User: How does a small binder grip a surface that mixes exposed hydrophobic side chains with hydroxyl groups and positive charges? The target is an ArsR/SmtB family transcription factor from Facklamia lactis, and the binder is a 76-residue minibinder.

Target sequence: MNYEKLSDTLKSIADPNRLQIIELLSCGGLKACEILEFFNFSQPTLSYHMKVLCSEDLVHKSKEGRWIFYTLNEDKIAEIDSHLHQIFTKDKDHCLCDPIIKQRKKEKSND

Starting binder: GSEVFEGYFMEIDAAYDSITPEDLEAFRNGDEAVVERHSRSFLKAAGLSPEYFPEALELVREILRVAVPFADEAAQ

Predicted starting complex, target first:
């Protein structure tokens, strides 16, 4: 696991507006104008948030005629979800501190 | 202040993408020429009359203001 890369990605979503944008896109792709309807901020502010999400490959932008469409990068989202699950959840077969835990168990069993 | 350009998402996105780090530094230093240049480019890209220049100045200043924090985050 690359902790530095994961940390950069998490920083990009650590904003209430960007979390809501990701949730909106989980229902499917949306036009920029459709996303803006859920917020009180300006078109330039939306463009800023979308650039942050796109820069971390969380969101893909496509242009069709005069419209900008945004879609969630579901593979990237699943990767982040999996990494966070690994960090927050004990994995009895692949624990980062296994050498330390095994040493402790040897010491206690001699009691 | 930007309702005259409501629905111009593609043109606003393109304006944002055209801003360079040098443009941001000029804006921080109060250089109005960068605001005026990007405002004229926006109106041309949008196919809008030069009479909308005051509104375009307001929009471009907003775009530049939004862009400054992003550049600062990347530099840290």
């Amino acid at each position: 696991m690359n902790y530095e890369k994961l940390s950069d990605t998490l920083k990009s979503i650590a904003d209430p507006n960007r979390l809501q944008i990701i949730e909106l896109l989980s229902c499917g792709g949306l036009k920029a104008c459709e996303i803006l309807e859920f917020f009180n901020f300006s078109q330039p502010t939306l463009s800023y948030h979308m650039k942050v999400l796109c820069s971390e490959d969380l969101v893909h932008k496509s242009k069709e005629g005069r419209w900008i469409f945004y879609t969630l990068n579901e593979d990237k989202i699943a990767e982040i979800d999996s990494h966070l699950h690994q960090i927050f959840t004990k994995d009895k077969d692949h624990c980062l501190c296994d050498p330390i835990i095994k040493q402790r168990k040897k010491e206690k069993s001699n009691d | 202040g930007s309702e005259v350009f409501e629905g111009y998402f593609m043109e606003i996105d393109a304006a944002y993408d055209s801003i360079t780090p040098e443009d941001l530094e000029a804006f921080r230093n109060g250089d109005e020429a960068v605001v005026e240049r990007h405002s004229r480019s926006f109106l041309k890209a949008a196919g809008l009359s030069p009479e909308y220049f005051p509104e375009a100045l307001e929009l471009v200043r907003e775009i530049l203001r939004v862009a400054v924090p992003f550049a600062d985050e990347a530099a840290q």

Reply: It has to cover the nonpolar patches while giving partners to the polar groups it hides from water. The starting design approaches mainly through helices 1 and 4. All structures and binding outcomes here are computed, not measured.

User: If D13Q goes into the binder, is the complex more or less stable?

Reply: Far less stable, the prediction says. Binder Asp13, in helix 1, forms salt bridges with target Lys51 and Lys61 and touches Ile68. With glutamine, no reliable binding arrangement emerges, which suggests that the negative charge matters. Asp13 stays.

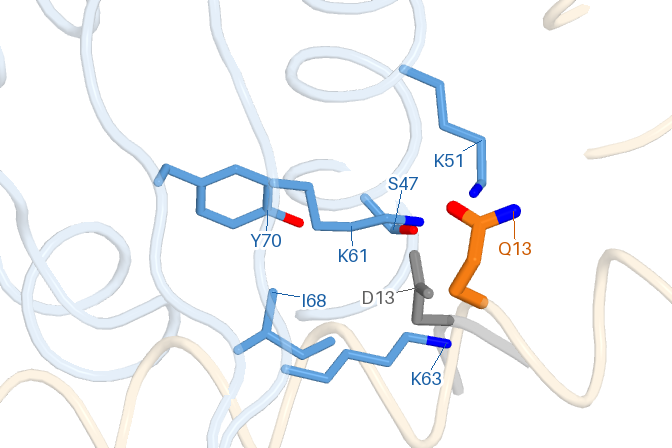
D13Q is overlaid on the earlier pose, with the old side chain gray, the new one orange, and target residues including Lys51, Lys61 and Ile68 blue. The close-ups each come from a single predicted structure, whose polar contacts are dashed; the discussion ignores those that don't recur across predictions.

User: Is Y16L favourable or unfavourable for binding?

Reply: Favourable, as modelled. In helix 1, binder Tyr16 rests against target Tyr48 and Lys51, whereas leucine meets Ser47 and Tyr48. The smaller side chain may fit more comfortably against this target helix. This mutant becomes the running best.

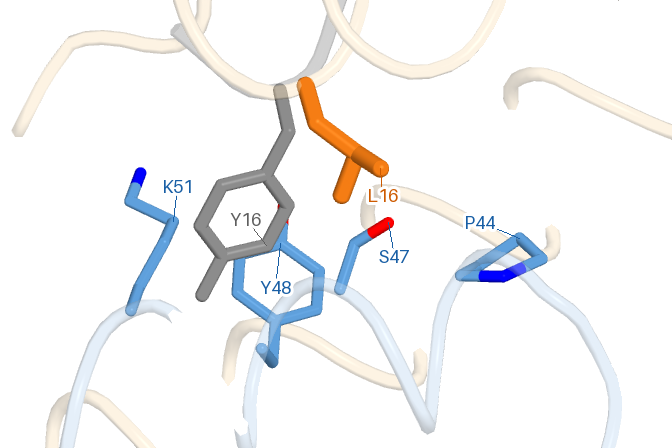
Y16L is shown with target Pro44, Ser47, Tyr48 and Lys51.

User: Does K44E compromise binding relative to the running best?

Reply: No, predicted binding is about the same. Binder position 44 lies in helix 3, where neither lysine nor glutamate keeps contact with the target, which probably explains why reversing the charge matters little. The swap is not kept.

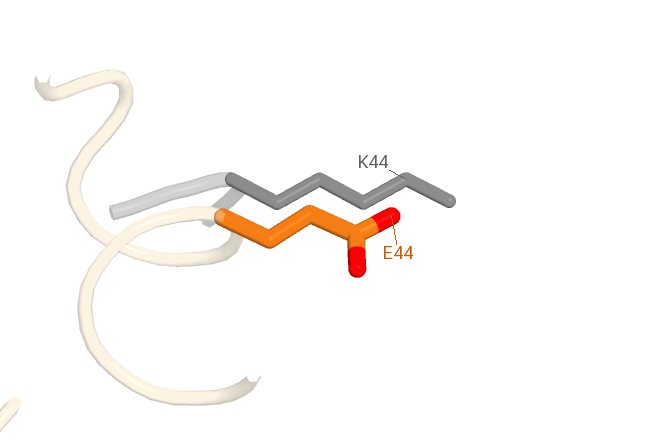
K44E is shown with no target residue near enough to draw.

User: Is binding gained or reduced with E73G?

Reply: Neither; it is computed to be roughly unchanged. Binder Glu73, in helix 4, forms a salt bridge with target Arg18, while glycine makes no lasting contact. That pairing seems dispensable, perhaps because water competes well for both charges. The running best keeps Glu73.

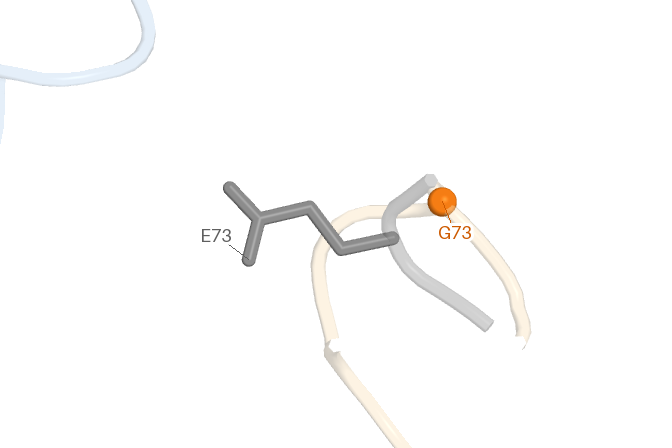
E73G is shown with the old binder overlaid on the new pose and no target residue near enough to draw.

User: Would M10E make the complex more or less stable?

Reply: Less stable, by prediction. Binder Met10, in helix 1, lies against target Lys63 and Arg66. Glutamate forms a salt bridge with Lys63 but loses Arg66. Covering the hydrocarbon stems of these basic residues may be worth more than pairing with a charged tip. Met10 stays.

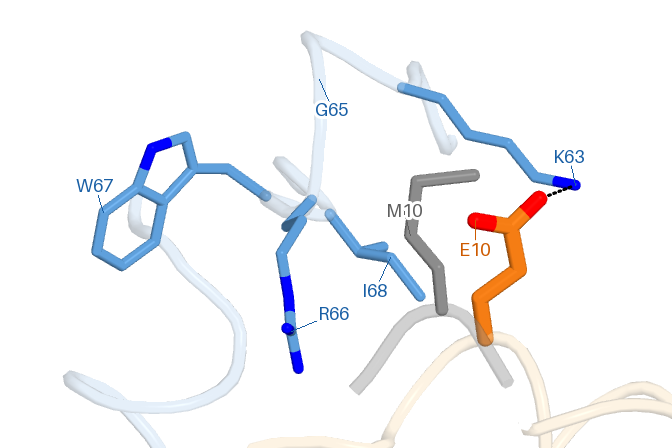
M10E is shown with target Lys63, Arg66 and Ile68.

User: State whether M10W is favourable or unfavourable for binding.

Reply: Unfavourable in the model, so it is dropped. Tryptophan touches target Ser62, Lys63, Trp67 and Ile68 and hydrogen-bonds to the Trp67 backbone, while binder Phe9 gains contact with Trp67 and Ile68. Yet methionine's contact with target Arg66 disappears, and the broader footprint apparently does not compensate.

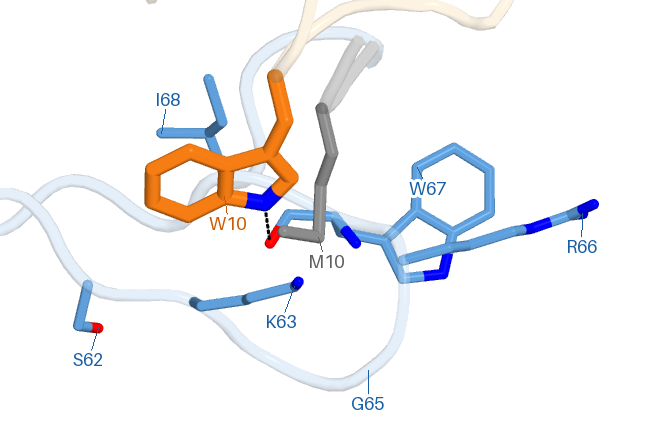
M10W is shown with target Ser62, Lys63, Arg66, Trp67 and Ile68.

User: Does L16W compromise binding compared with the running best?

Reply: Yes, it is predicted to. Tryptophan retains leucine's contacts with target Ser47 and Tyr48, reaches Lys51 and hydrogen-bonds to the Pro44 backbone. Those contacts do not explain the loss, but since tyrosine also trails leucine, a bulky ring may fit poorly here. Binder Leu16 stays.

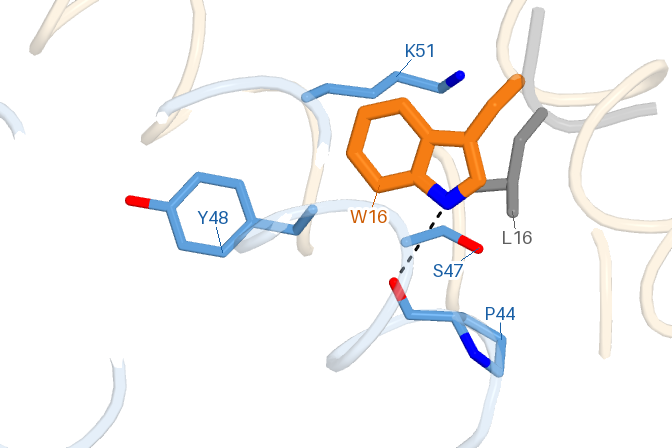
L16W is shown with target Pro44, Ser47, Tyr48 and Lys51.

User: With D13E, is binding gained or reduced?

Reply: Reduced, as computed. In the running best, binder Asp13 pairs with target Lys61 and Lys63. Glutamate keeps Lys61 and the Ile68 contact and hydrogen-bonds to target Tyr70, but loses Lys63. Binder Phe70 also leaves target Val52. Since the charge is unchanged, side-chain length seems to matter too. Asp13 is retained.

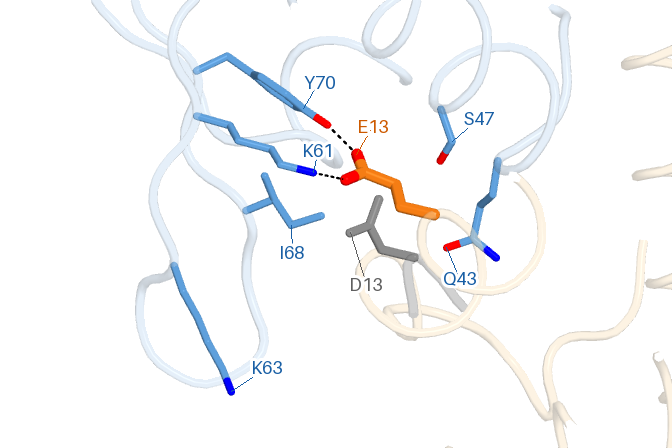
D13E is shown with target Lys61, Lys63, Ile68 and Tyr70.

User: If the binder takes L59M, is the complex more or less stable?

Reply: More stable, according to the prediction. Both leucine and methionine at this helix 4 position sit against target Pro44, so the contacts alone give no reason. Flexible methionine might settle better on the proline ring. The running best is now Y16L+L59M.

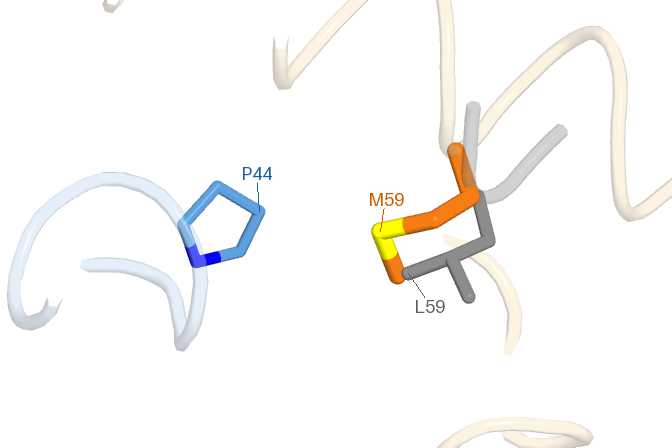
L59M is shown with target Pro44.

User: Is E62R favourable or unfavourable?

Reply: Strongly unfavourable for predicted binding. Binder Glu62, in helix 4, touches target Pro44, and so does arginine, leaving the drop unexplained by that contact. Glutamate hydrogen-bonds to target Ser42 in the starting design and lies near the beginning of a target helix, where negative charge is generally welcome and positive charge may be repelled. Glu62 stays.

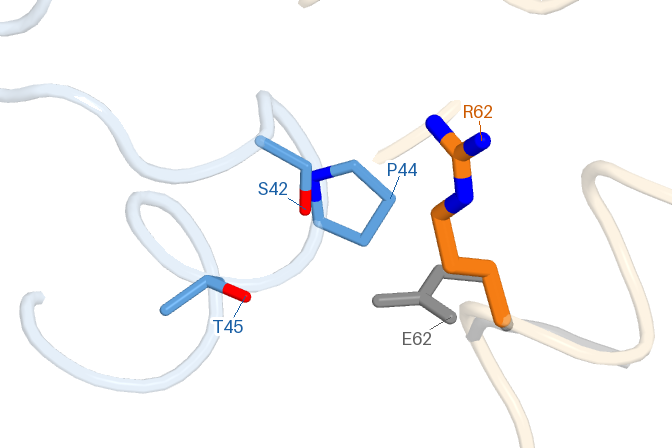
E62R is shown with target Ser42, Pro44 and Thr45.

User: Relative to the running best, does M10Q compromise binding?

Reply: No, the two are about level in the model. Binder Met10 now touches target Lys63, Arg66 and Ile68. Glutamine keeps Arg66 and Ile68 and hydrogen-bonds to the backbone of Gly65, Arg66 and Trp67. Meanwhile, binder Glu73 loses its links to target Arg18 and Tyr48. Gains and losses may cancel, and the swap is not carried forward.

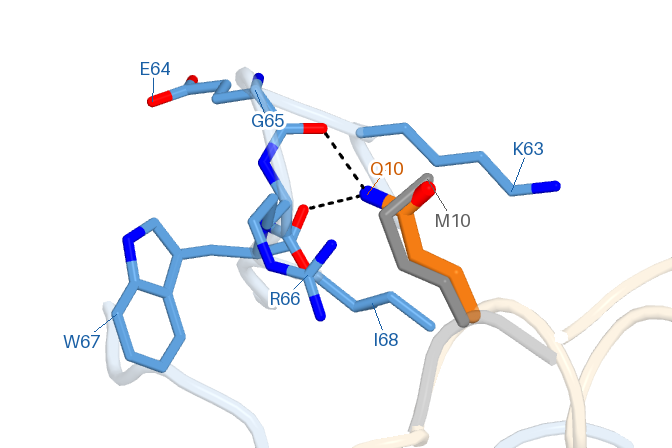
M10Q is shown with target Lys63, Gly65, Arg66, Trp67 and Ile68.

User: Is binding gained or reduced with E6D?

Reply: Neither; little change is expected. Binder position 6 is in a loop and only grazes target Gln43 with either acid, so side-chain length probably has little to act on. Glu6 remains.

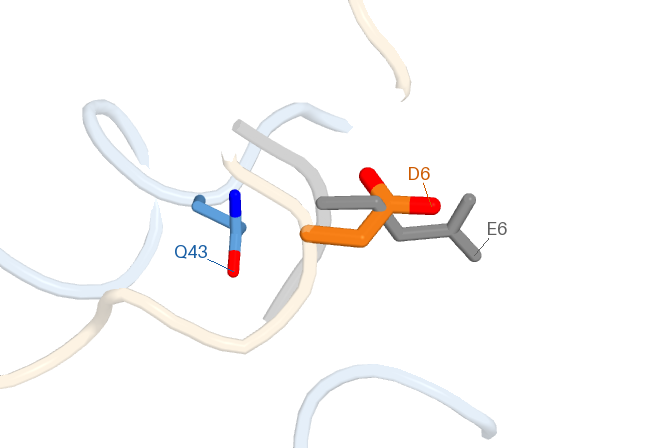
E6D is shown with target Gln43.

User: Would the complex be more or less stable with M59A?

Reply: Much less stable, as modelled. Alanine gives up methionine's contact with target Pro44. The backbones of binder Phe5 and Gly7 lose their hydrogen bonds to target Gln43, and binder Asp13 loses its bond to target Ser47. Binder Ala67 and Phe70 gain contacts with target Tyr48 and His49, respectively, suggesting that the interface shifts without this support. Met59 stays.

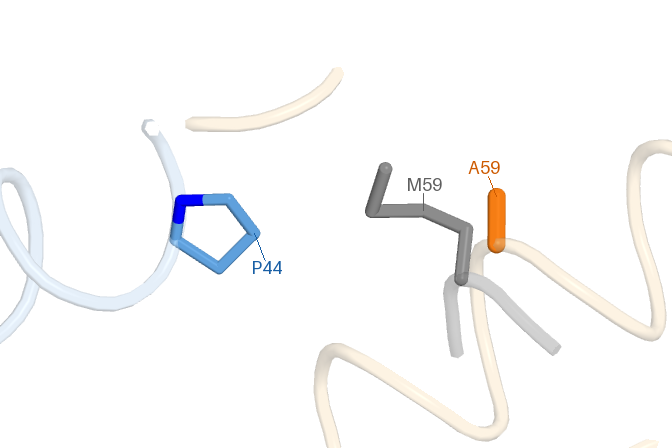
M59A is shown with target Pro44.

User: With Met59 in the binder, is M10W favourable or unfavourable?

Reply: Unfavourable again, by prediction. Tryptophan keeps methionine's contacts with target Lys63 and Ile68, and both touches Trp67 and hydrogen-bonds to its backbone. Once more Arg66 is lost, which may contribute to the cost. The mutant is set aside.

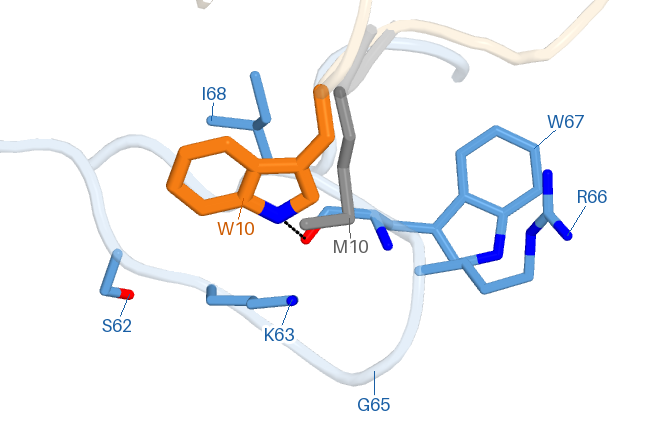
M10W is shown with target Lys63, Arg66, Trp67 and Ile68.

User: Does D13I compromise binding relative to the running best?

Reply: Yes, severely, in the prediction. Binder Asp13 here pairs with target Lys61 and Lys63, hydrogen-bonds to Ser47 and touches Ile68. Isoleucine's side chain cannot supply the polar interactions, and the mutant cannot be placed on the target with confidence. Together with glutamine and glutamate, this points to a need for a short acid. Asp13 stays.

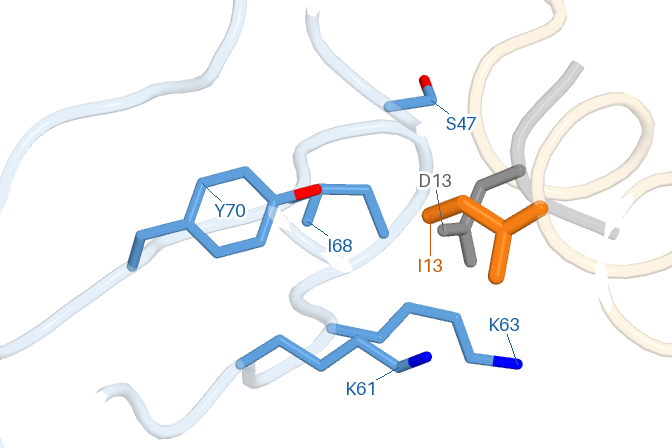
D13I is shown with target Ser47, Lys61, Lys63 and Ile68.

User: Does L16Q bring a gain or a reduction in binding?

Reply: A predicted gain. Binder Leu16 lies against target Ser47, Tyr48 and Lys51. Glutamine still touches Tyr48 and Lys51, but hydrogen-bonds to Ser47 and the Pro44 backbone, plausibly satisfying polar groups without aromatic bulk.

Elsewhere, binder Phe9 reaches target Ile68, while target Tyr48 gains contact with binder Ala67 and a hydrogen bond to the binder's Ile63 backbone. Binder Asp13, Val66 and Phe70 lose their respective links to target Ser47, Pro44 and Lys51. This mutant becomes the running best.

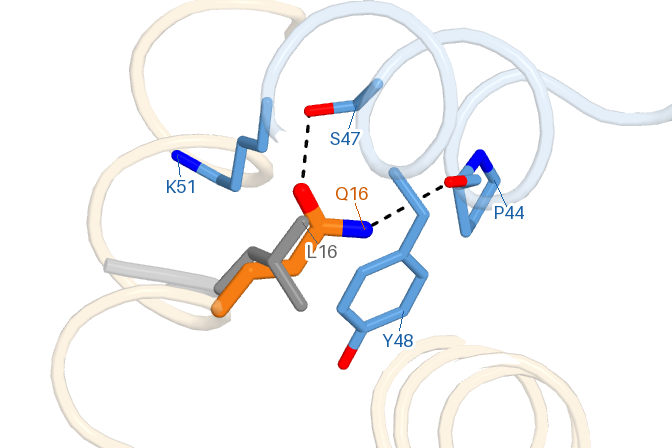
L16Q is shown with target Pro44, Ser47, Tyr48 and Lys51.

User: If M10Q goes into this binder, is the complex more or less stable?

Reply: Far less stable, as computed. Glutamine preserves methionine's contacts with target Lys63, Arg66 and Ile68 and hydrogen-bonds to the Gly65 and Trp67 backbone. However, binder Phe5 and Gly7 lose their backbone bonds to target Gln43, and binder Ile12 leaves target Pro44 as binder Gln16 settles against it. The same swap is neutral alongside Leu16, so the two glutamines may favour incompatible placements of helix 1. Met10 stays.

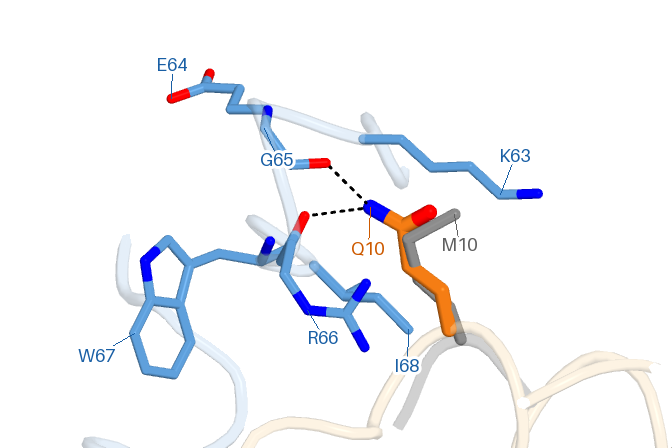
M10Q is shown with target Lys63, Gly65, Arg66, Trp67 and Ile68.

User: Which design comes out best overall?

Reply: The one carrying Y16Q+L59M. Its predicted binding is far better than the starting design's, and its interface is modelled with confidence.

Final binder: GSEVFEGYFMEIDAAQDSITPEDLEAFRNGDEAVVERHSRSFLKAAGLSPEYFPEALEMVREILRVAVPFADEAAQ

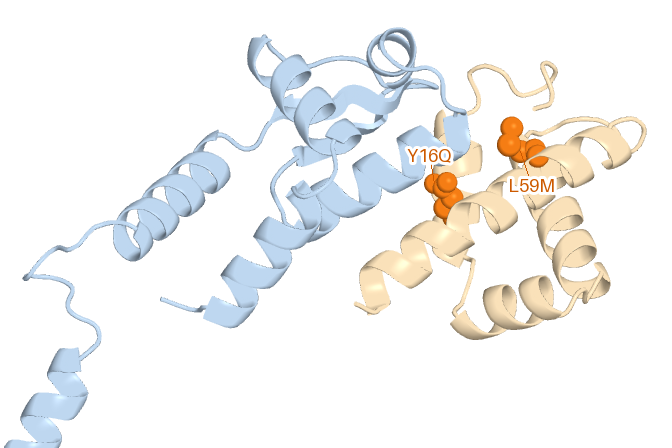
The whole final complex is shown with the target pale blue, the binder pale orange, and the side chains changed by Y16Q+L59M as orange spheres.

User: What does this target want from a binder?

Reply: In binder helix 1, the predictions favour aspartate at 13, facing target Lys51, Lys61 and Lys63, a slim hydrogen-bonding glutamine at 16, and methionine at 10. In helix 4, they favour methionine at 59 and glutamate at 62, both against target Pro44.

Around these, binder Phe9, Ile12, Ile63, Val66, Ala67 and Phe70 supply nonpolar contact, Glu11 and Asp17 form salt bridges, and the Phe5 and Gly7 backbones hold target Gln43, though no swap tests these positions directly. The swaps at binder positions 6, 44 and 73 look neutral.

The predictions argue against neutralising or lengthening binder Asp13, large aromatics at 16, alanine at 59, arginine at 62, and glutamate or tryptophan at 10. They also disfavour combining glutamines at 10 and 16, so a swap tolerated in one design needs checking again in the next.